# Designing an antibody Fv against a 3-oxoacyl-ACP reductase

The target was 3-oxoacyl-[acyl-carrier-protein] reductase from Moniliophthora roreri.

Target sequence: MSESGIALVTGAGQGIGRAIAIQLARDGFDVALNDIPLNSDKLNAVCEEVKSIGRKSAMFLGDVSAEEDVKAMVEGVVKEWGELNVMVANAGIAKYAPITESTPPTLPLFYLPRR

Starting Fv, each chain numbered sequentially: VH: EVQLVESGGGLVQPGGSLRLSCATSGYSFSRQTIHWVRQAPGKGLEWVASIDVGKGTTNYNQRFKGRFTISLDKSKRTAYLQMNSLRAEDTAVYYCASDSFFVFTYWGQGTLVTVSS VL: DIQMTQSPSSLSASVGDRVTITCRASQSLSNSYGNAVHWYQQKPGKAPKVLISYVHALASGVPSRFSGSGSGTDFTLTISSLQPEDFATYYCQHSYDGVSTFGQGTKVEIK

In silico complex, binder last:
């Protein structure tokens, strides 16, 4: 049972993205994990680590380099998991207020520099 | 979402030719690679050829030694497989499939080619 | 050319059994796209559908009893508790830069 909701972290296979995914799991989120297919092994390791913390996790491979690609990824997660409450985009932080309505949704979105 | 529909299958005599069509619809056409995959009755999947929609780059299974040619009409969003010098062993269901990041996510329902006298 | 060799070619198992299908590549798949090894399920009269991409990732709607593992030359598909609807043929695939190779397939029959 998700205590805090469902989060999606892009670029989650290594670095800051991985660290955020693990912390979100410790904070009680079920965590959907995205990275490019090249990083699938690293992403799987993070997925197993989230599960070992006791949270649900799954891999959503793809390149989310543009806002349109990010929207498509979000829609995919919502289709599979039913909702999405927090999104961390490792390619940047956009400043949005949390939105409980879906139309047009503004999710909490965090973009991080690629370092 | 991508949809693919094959057409052009049928009965052809050995030595003959046939052109298959793979009509595509849906989003992101220009970022796809279209593949042909065949399956002889009771046998496994065999990759035939591919064309990258954006770049036009083609690749072929060497087993067909230039008898098959893949092509694309971007304005009709249709890929083609030209099959020449057909043999009985080419009898199969021919699928088209699209890939993004090398995964064949979307498949057509197949079109049957029968090579028989 | 990369060849993918699947085993077994067929198997018969009871509902609830753990089933493992293996796939071996003719050379190491440690290129830029590394583990571009995918698994497909095909039922009679239907087109194949993707089950698992990039060794580990379940496709949309695929039950969690399916899992994948492997690296280098050796890859596996596991069904943790076989169900009657899992009667099908399973194919592994390597797919890289517009070129693809399928394994020979494994037919799974339910007793």
């Amino acid at each position: 049972m998700s205590e805090s909701g469902i989060a999606l972290v892009t670029g989650a296979g290594q670095g800051i993205g991985r660290a955020i995914a693990i912390q979100l799991a410790r904070d009680g989120f079920d965590v959907a994990l995205n990275d490019i297919p090249l990083n699938s092994d690293k992403l799987n390791a993070v997925c197993e680590e989230v599960k070992s913390i006791g949270r649900k996790s799954a891999m959503f491979l793809g390149d989310v380099s543009a806002e349109e690609d990010v929207k498509a990824m979000v829609e995919g997660v919502v289709k599979e998991w039913g909702e999405l409450n927090v999104m961390v985009a490792n390619a940047g932080i956009a400043k949005y207020a949390p939105i409980t309505e879906s139309t047009p949704p503004t999710l909490p979105l965090f973009y991080l520099p690629r370092r | 979402e991508v949809q693919l529909v094959e057409s052009g299958g049928g009965l052809v005599q050995p030595g003959g030719s046939l052109r298959l069509s793979c009509a595509t619809s849906g989003y992101s056409f220009s970022r796809q690679t279209i593949h042909w995959v065949r399956q002889a009755p009771g046998k496994g999947l065999e990759w035939v050829a591919s064309i990258d929609v954006g770049k036009g780059t083609t690749n072929y299974n060497q087993r067909f030694k230039g008898r098959f040619t893949i092509s694309l009409d971007k304005s009709k969003r249709t890929a083609y497989l030209q099959m020449n010098s057909l043999r009985a062993e080419d009898t199969a269901v021919y699928y088209c499939a699209s890939d993004s990041f090398f995964v064949f996510t979307y498949w057509g329902q197949g079109t049957l080619v029968t090579v028989s006298s | 050319d990369i060849q993918m060799t699947q085993s077994p070619s067929s198997l018969s198992a009871s509902v609830g059994d753990r089933v493992t299908i293996t796939c071996r590549a003719s050379q190491s798949l440690s290129n830029s796209y590394g583990n571009a090894v995918h698994w497909y399920q095909q039922k009679p009269g239907k087109a194949p559908k993707v089950l698992i991409s990039y060794v580990h990732a379940l496709a949309s709607g695929v039950p969690s009893r399916f899992s994948g593992s492997g690296s280098g030359t050796d890859f596996t598909l596991t069904i943790s508790s076989l169900q009657p609807e899992d009667f099908a043929t399973y194919y592994c695939q390597h797919s890289y830069d517009g070129v693809s190779t399928f394994g020979q397939g494994t037919k799974v029959e339910i007793k």

All structures and outcomes here were computed, and nothing was measured in a laboratory.

## Candidate 1

The heavy Arg31Lys/Val103Arg and light Tyr33Arg variant probably bound far more strongly than the starting design, which had no reliable placement on the target.

Heavy Lys31, in CDR-H1, formed a salt bridge with target Asp69. Heavy Arg103, in CDR-H3, formed another with Glu80, lay against target Met59 and Phe60, and hydrogen-bonded to the Met59 backbone. Arginine suits such a site, with a stem that can cover hydrophobic groups and a charged tip. Light Arg33 found no lasting partner. No swap could be credited alone, and all three entered the baseline, the best design so far.

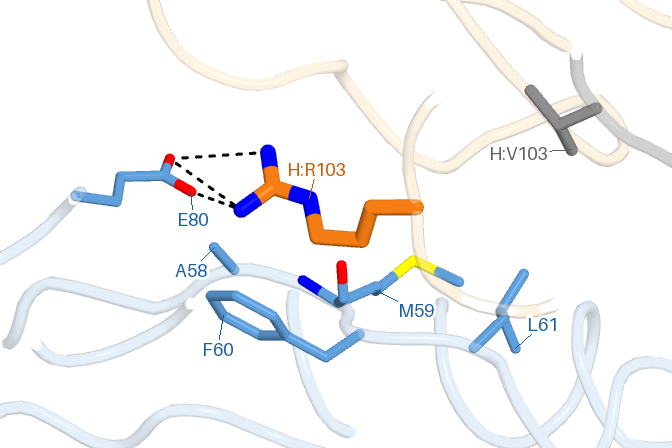
Heavy Val103Arg near target Met59, Phe60 and Glu80, with the old binder laid onto the new pose (old side chain gray, new orange, target blue). Dashes in these pictures mark polar contacts in a single prediction; only those that persist from model to model count as bonds in the text.

## Candidate 2

Heavy Phe102Tyr weakened predicted binding. The phenylalanine, in CDR-H3, had nestled against target Val64, Asp69 and Met73, whereas tyrosine rested on Gly62 instead. The added hydroxyl was probably hard to accommodate in this partly hydrophobic site. The baseline kept phenylalanine.

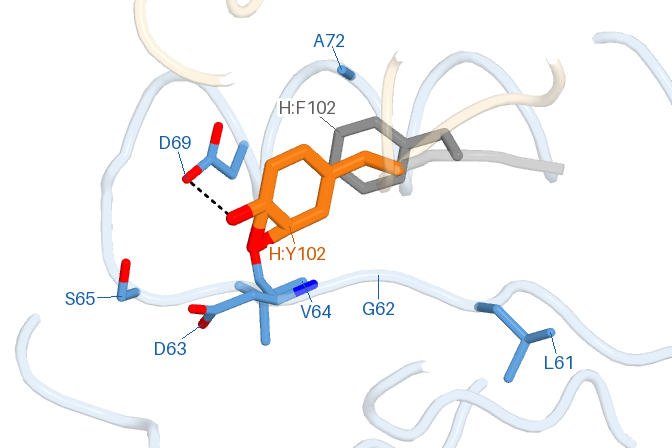
Heavy Phe102Tyr beside target Gly62, Val64 and Asp69.

## Candidate 3

With light Asn31Phe/Ser32Asn/Ala57Leu in place, the binder appeared to fall far below the baseline, and the prediction no longer settled on a pose.

Light Asn31 and Ser32, in CDR-L1, had only grazed target Leu38, while light Ala57, in CDR-L2, had sat against target Met59. Leucine may have been too bulky there, although the other swaps could also have been responsible. None was kept.

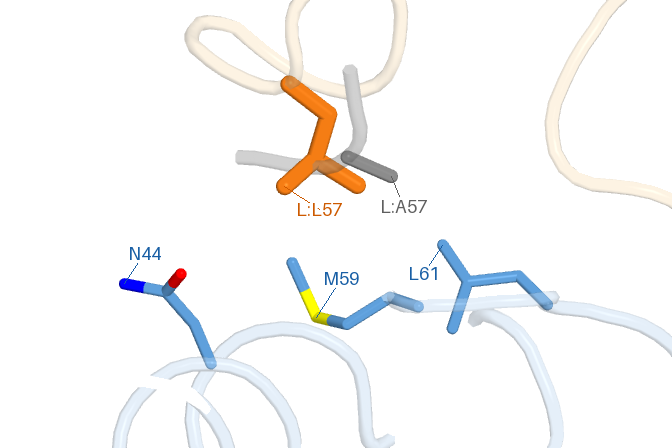
Light Ala57Leu with target Asn44, Met59 and Leu61.

## Candidate 4

Under heavy Phe104Val and light His56Trp/Ala59Gly, interaction with the target was predicted to be strongly favoured.

Light His56 had hydrogen-bonded to target Asp41 and Asn44 and leaned on Asn44 and Met59. Tryptophan instead spread across the helix at Ser40, Asp41 and Asn44, suggesting that a broad ring could compensate for lost hydrogen bonds. Heavy Val104 gave up a faint touch on target Glu80, and light position 59 had no persistent contact before or after.

Elsewhere, heavy Ser28 gained a hydrogen bond to target Asp69, heavy Lys31 reached Asp63, and heavy Phe102 reached Phe60, while heavy Arg103 lost its bond to the Met59 backbone. The gain belonged to the whole set, which became the baseline.

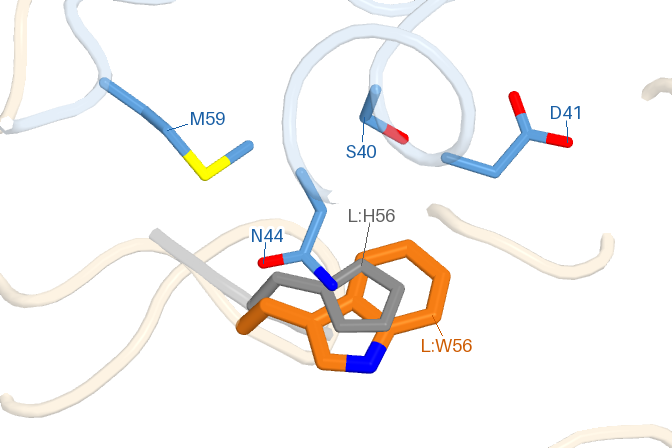
Light His56Trp with target Ser40, Asp41, Asn44 and Met59.

## Candidate 5

The light Ser60Gln variant probably bound about as strongly as the baseline. Serine had brushed target Glu80, and the longer glutamine brushed Gly76 and Lys79 as well. Extra reach without a firm interaction apparently added little, and serine stayed.

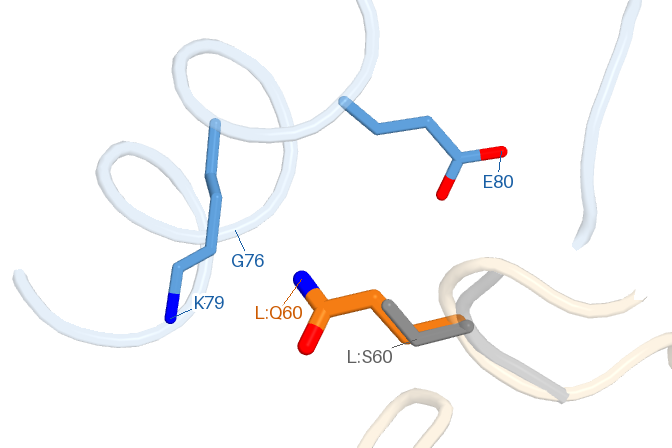
Light Ser60Gln near target Gly76, Lys79 and Glu80.

## Candidate 6

Heavy Lys31Arg/Arg103Thr with light Trp56His reduced computed binding.

Heavy Arg31 preserved lysine's bonds to target Ser65 and Asp69 but left Asp63. Heavy Thr103 still touched target Phe60 but, being short and neutral, lost the Met59 contact and the Glu80 salt bridge. Light His56 hydrogen-bonded to target Asp41.

Heavy Ser28 lost its hydrogen bond, while light Asn35, Tyr54 and Ser60 gained bonds to the target. The missing salt bridge was a plausible cause of the decline, though not an isolated one. The baseline stood.

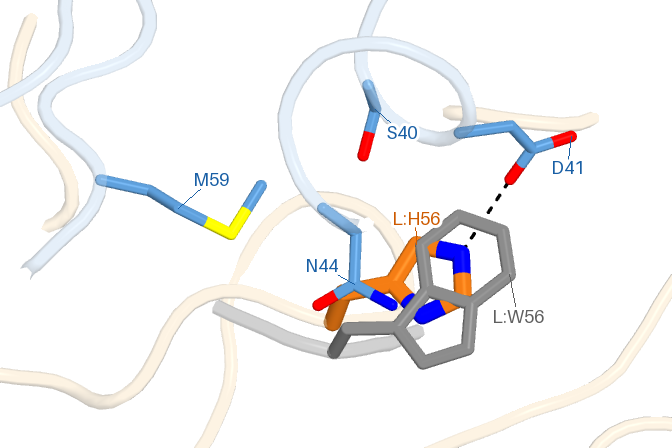
Light Trp56His beside target Ser40, Asp41, Asn44 and Met59.

## Candidate 7

Carrying heavy Phe101Ser and light Ser32Pro/Ser60Ile, the binder appeared to underperform the baseline.

Heavy Phe101 had skimmed target Leu61, Asp63 and Asp69, and serine skimmed only Leu61. Light Pro32 settled against target Leu38, and light Ile60 against Gly76, away from Glu80. Light Asn31 gained a hydrogen bond to target Asp41, while heavy Lys31 left Asp63. These mixed changes did not clearly explain the decline, and the swaps were dropped.

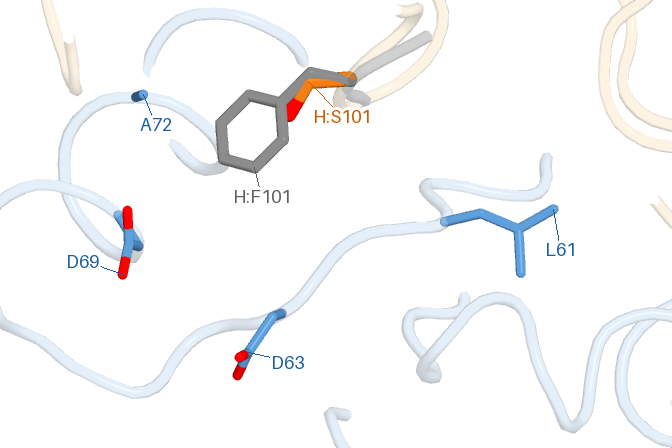
Heavy Phe101Ser near target Leu61, Asp63 and Asp69.

## Candidate 8

Under heavy Phe101Lys, interaction with the target was expected to be favoured.

Where the ring had made only glancing contacts, lysine formed a salt bridge with target Asp69, joining heavy Lys31 at that carboxylate. Heavy Lys31 lost its contact with target Asp63. This swap came alone, so the gain was its own, most likely because a flexible cation suited the acidic patch. It joined the baseline.

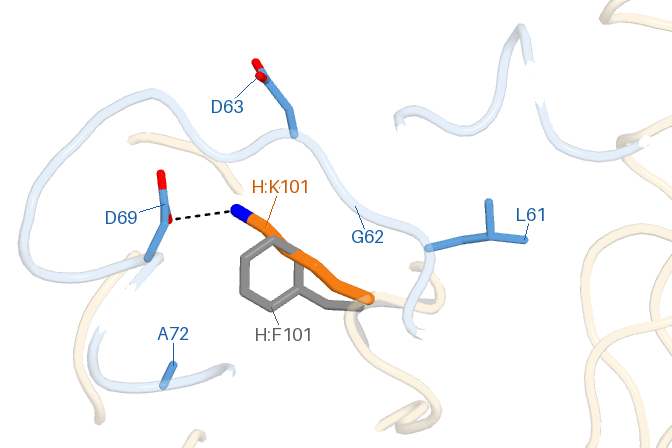
Heavy Phe101Lys near target Leu61, Asp63 and Asp69.

## Candidate 9

The light Ser30Lys/Asn31Asp/Ser32Lys variant probably bound about as well as the baseline.

Light positions 30 and 31 had no stable target contact in either form, while light Lys32 lay more fully against target Leu38 than serine had. Light Asn35 traded its hydrogen bond to target Ser40 for bonds to Asp41 and the Leu38 backbone. The new charges found no salt-bridge partners, which may explain the flat result. The baseline was unchanged.

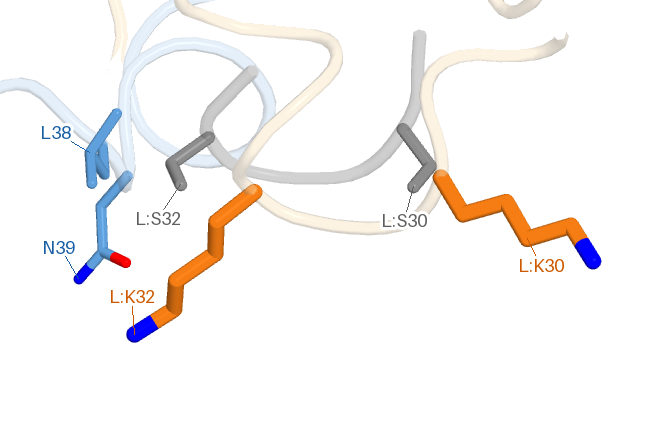
Light Ser32Lys and Ser30Lys near target Leu38 and Asn39.

## Candidate 10

Heavy Ser28Thr had essentially no effect on predicted binding. In this baseline the serine only flanked target Glu68 and Asp69, and threonine made no regular contact. The position seemed peripheral, and serine was retained.

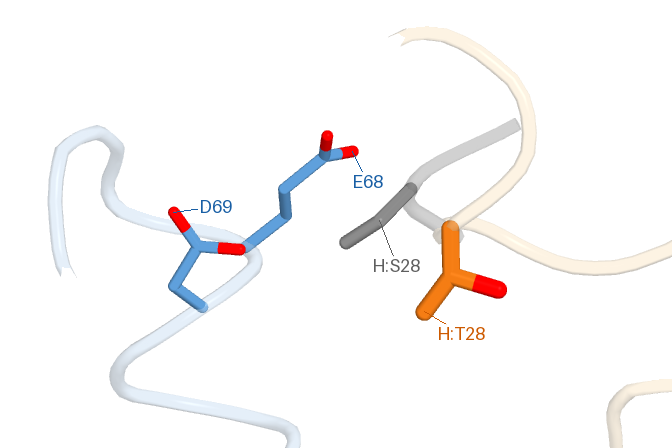
Heavy Ser28Thr near target Glu68 and Asp69.

## Candidate 11

With light Val55Thr, the binder appeared to do much worse than the baseline, and its placement became unreliable.

Valine had made no sustained target contact, so the contacts did not explain this. Threonine has a similar shape but replaces a methyl with a hydroxyl, which might have disturbed CDR-L2 between light Tyr54 and Trp56, both of which faced the target. Valine stayed.

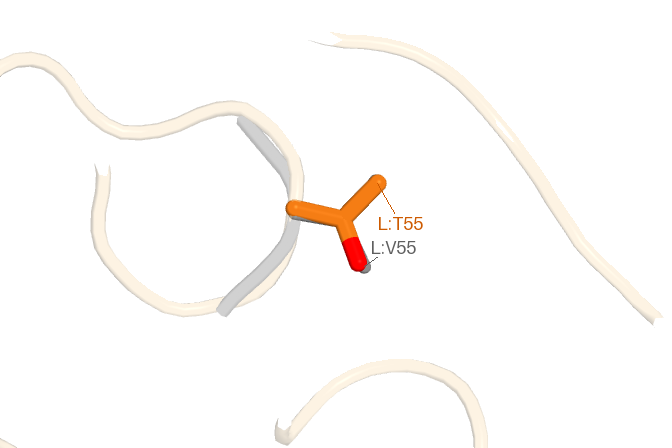
Light Val55Thr laid onto the earlier design's pose, with no target residue near enough to draw.

## Candidate 12

Under light Asn35Ile, interaction with the target was predicted to be strongly disfavoured.

Asparagine had both pressed against target Ser40 and hydrogen-bonded to it. Isoleucine, whose branched side chain cannot make that bond, was left with a marginal touch. This single swap suggested that the site needed a polar partner, and the baseline kept asparagine.

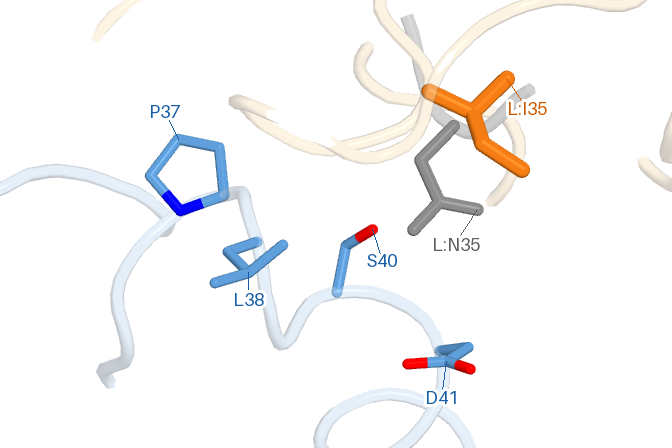
Light Asn35Ile near target Pro37, Leu38, Ser40 and Asp41.

## Candidate 13

The heavy Tyr27Leu and light Ser32Leu/Ser60Arg variant probably bound far less strongly than the baseline.

Heavy Leu27 lost tyrosine's faint contacts with target Glu68 and Ala72, while light Leu32 closed onto target Leu38. Light Ser60 had hydrogen-bonded to target Glu80 in this baseline, but arginine landed near target Lys79, where like charges could repel.

Heavy Lys31 also lost its bond to target Ser65, and heavy Phe102 left Phe60. New contacts from light Asn35 and Ala57 apparently did not compensate, and the set was discarded.

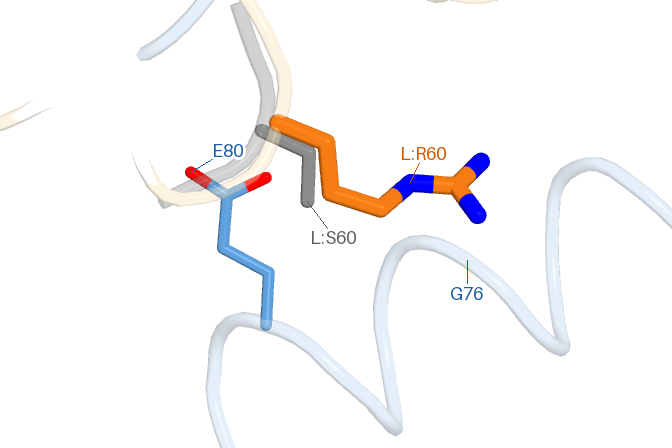
Light Ser60Arg with target Gly76 and Glu80.

## Candidate 14

Heavy Lys31Arg/Arg103Leu with light Trp56His sharply weakened modelled binding.

Heavy Arg31 lost the target Asp69 salt bridge and merely skirted Asp63 and Ser65. Heavy Leu103 abandoned target Met59, Phe60 and Glu80 for Pro37. Heavy Phe102 came away from target Phe60 and Leu61, losing a backbone hydrogen bond to the latter. Light His56 bonded to target Asp41 and Asn44, and light Tyr54 to Ser40, but CDR-H3 had apparently been dislodged. As in candidate 6, blame could not be divided, and the baseline remained.

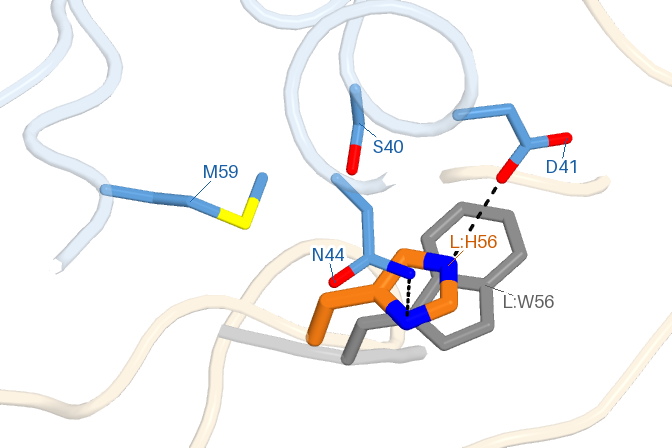
Light Trp56His among target Ser40, Asp41, Asn44 and Met59.

## What this target wants

The best design was candidate 8, predicted to bind far better than the start. It carried heavy Arg31Lys/Phe101Lys/Val103Arg/Phe104Val and light Tyr33Arg/His56Trp/Ala59Gly.

Final sequence: VH: EVQLVESGGGLVQPGGSLRLSCATSGYSFSKQTIHWVRQAPGKGLEWVASIDVGKGTTNYNQRFKGRFTISLDKSKRTAYLQMNSLRAEDTAVYYCASDSKFRVTYWGQGTLVTVSS VL: DIQMTQSPSSLSASVGDRVTITCRASQSLSNSRGNAVHWYQQKPGKAPKVLISYVWALGSGVPSRFSGSGSGTDFTLTISSLQPEDFATYYCQHSYDGVSTFGQGTKVEIK

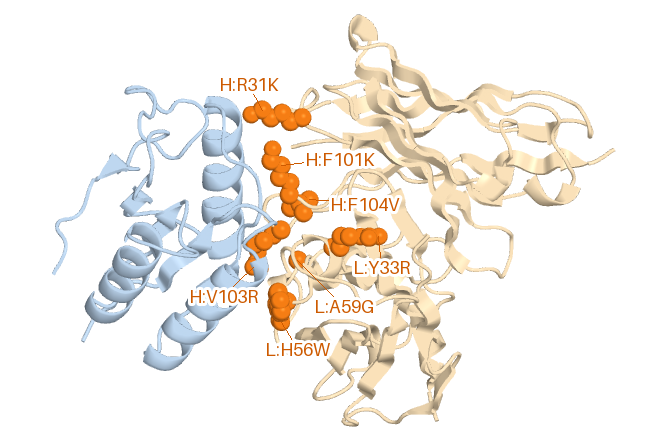
The final complex, with the target pale blue, the binder pale orange and side chains differing from the start as orange spheres.

The predictions favoured a hydrophobic anchor flanked by positive charges. Heavy Phe102 sat between the target's Phe60–Val64 loop and the helix bearing Ala72 and Met73, pairing its backbone with Leu61. Lysines at heavy 31 and 101 met target Asp69, and heavy Arg103 covered Met59 and Phe60 while reaching Glu80.

On the light chain, they favoured polar Asn35 at target Ser40, aromatic Tyr54 against Pro37 and Leu61, and Trp56 across Ser40, Asp41 and Asn44. Small Ala57 fitted against target Met59, and a neutral polar residue suited light 60, near Glu80.

Single swaps argued against tyrosine at heavy 102, isoleucine at light 35 and threonine at light 55. Less certainly, combined swaps argued against removing the charge at heavy 103, enlarging light 57, or placing a cation beside target Lys79.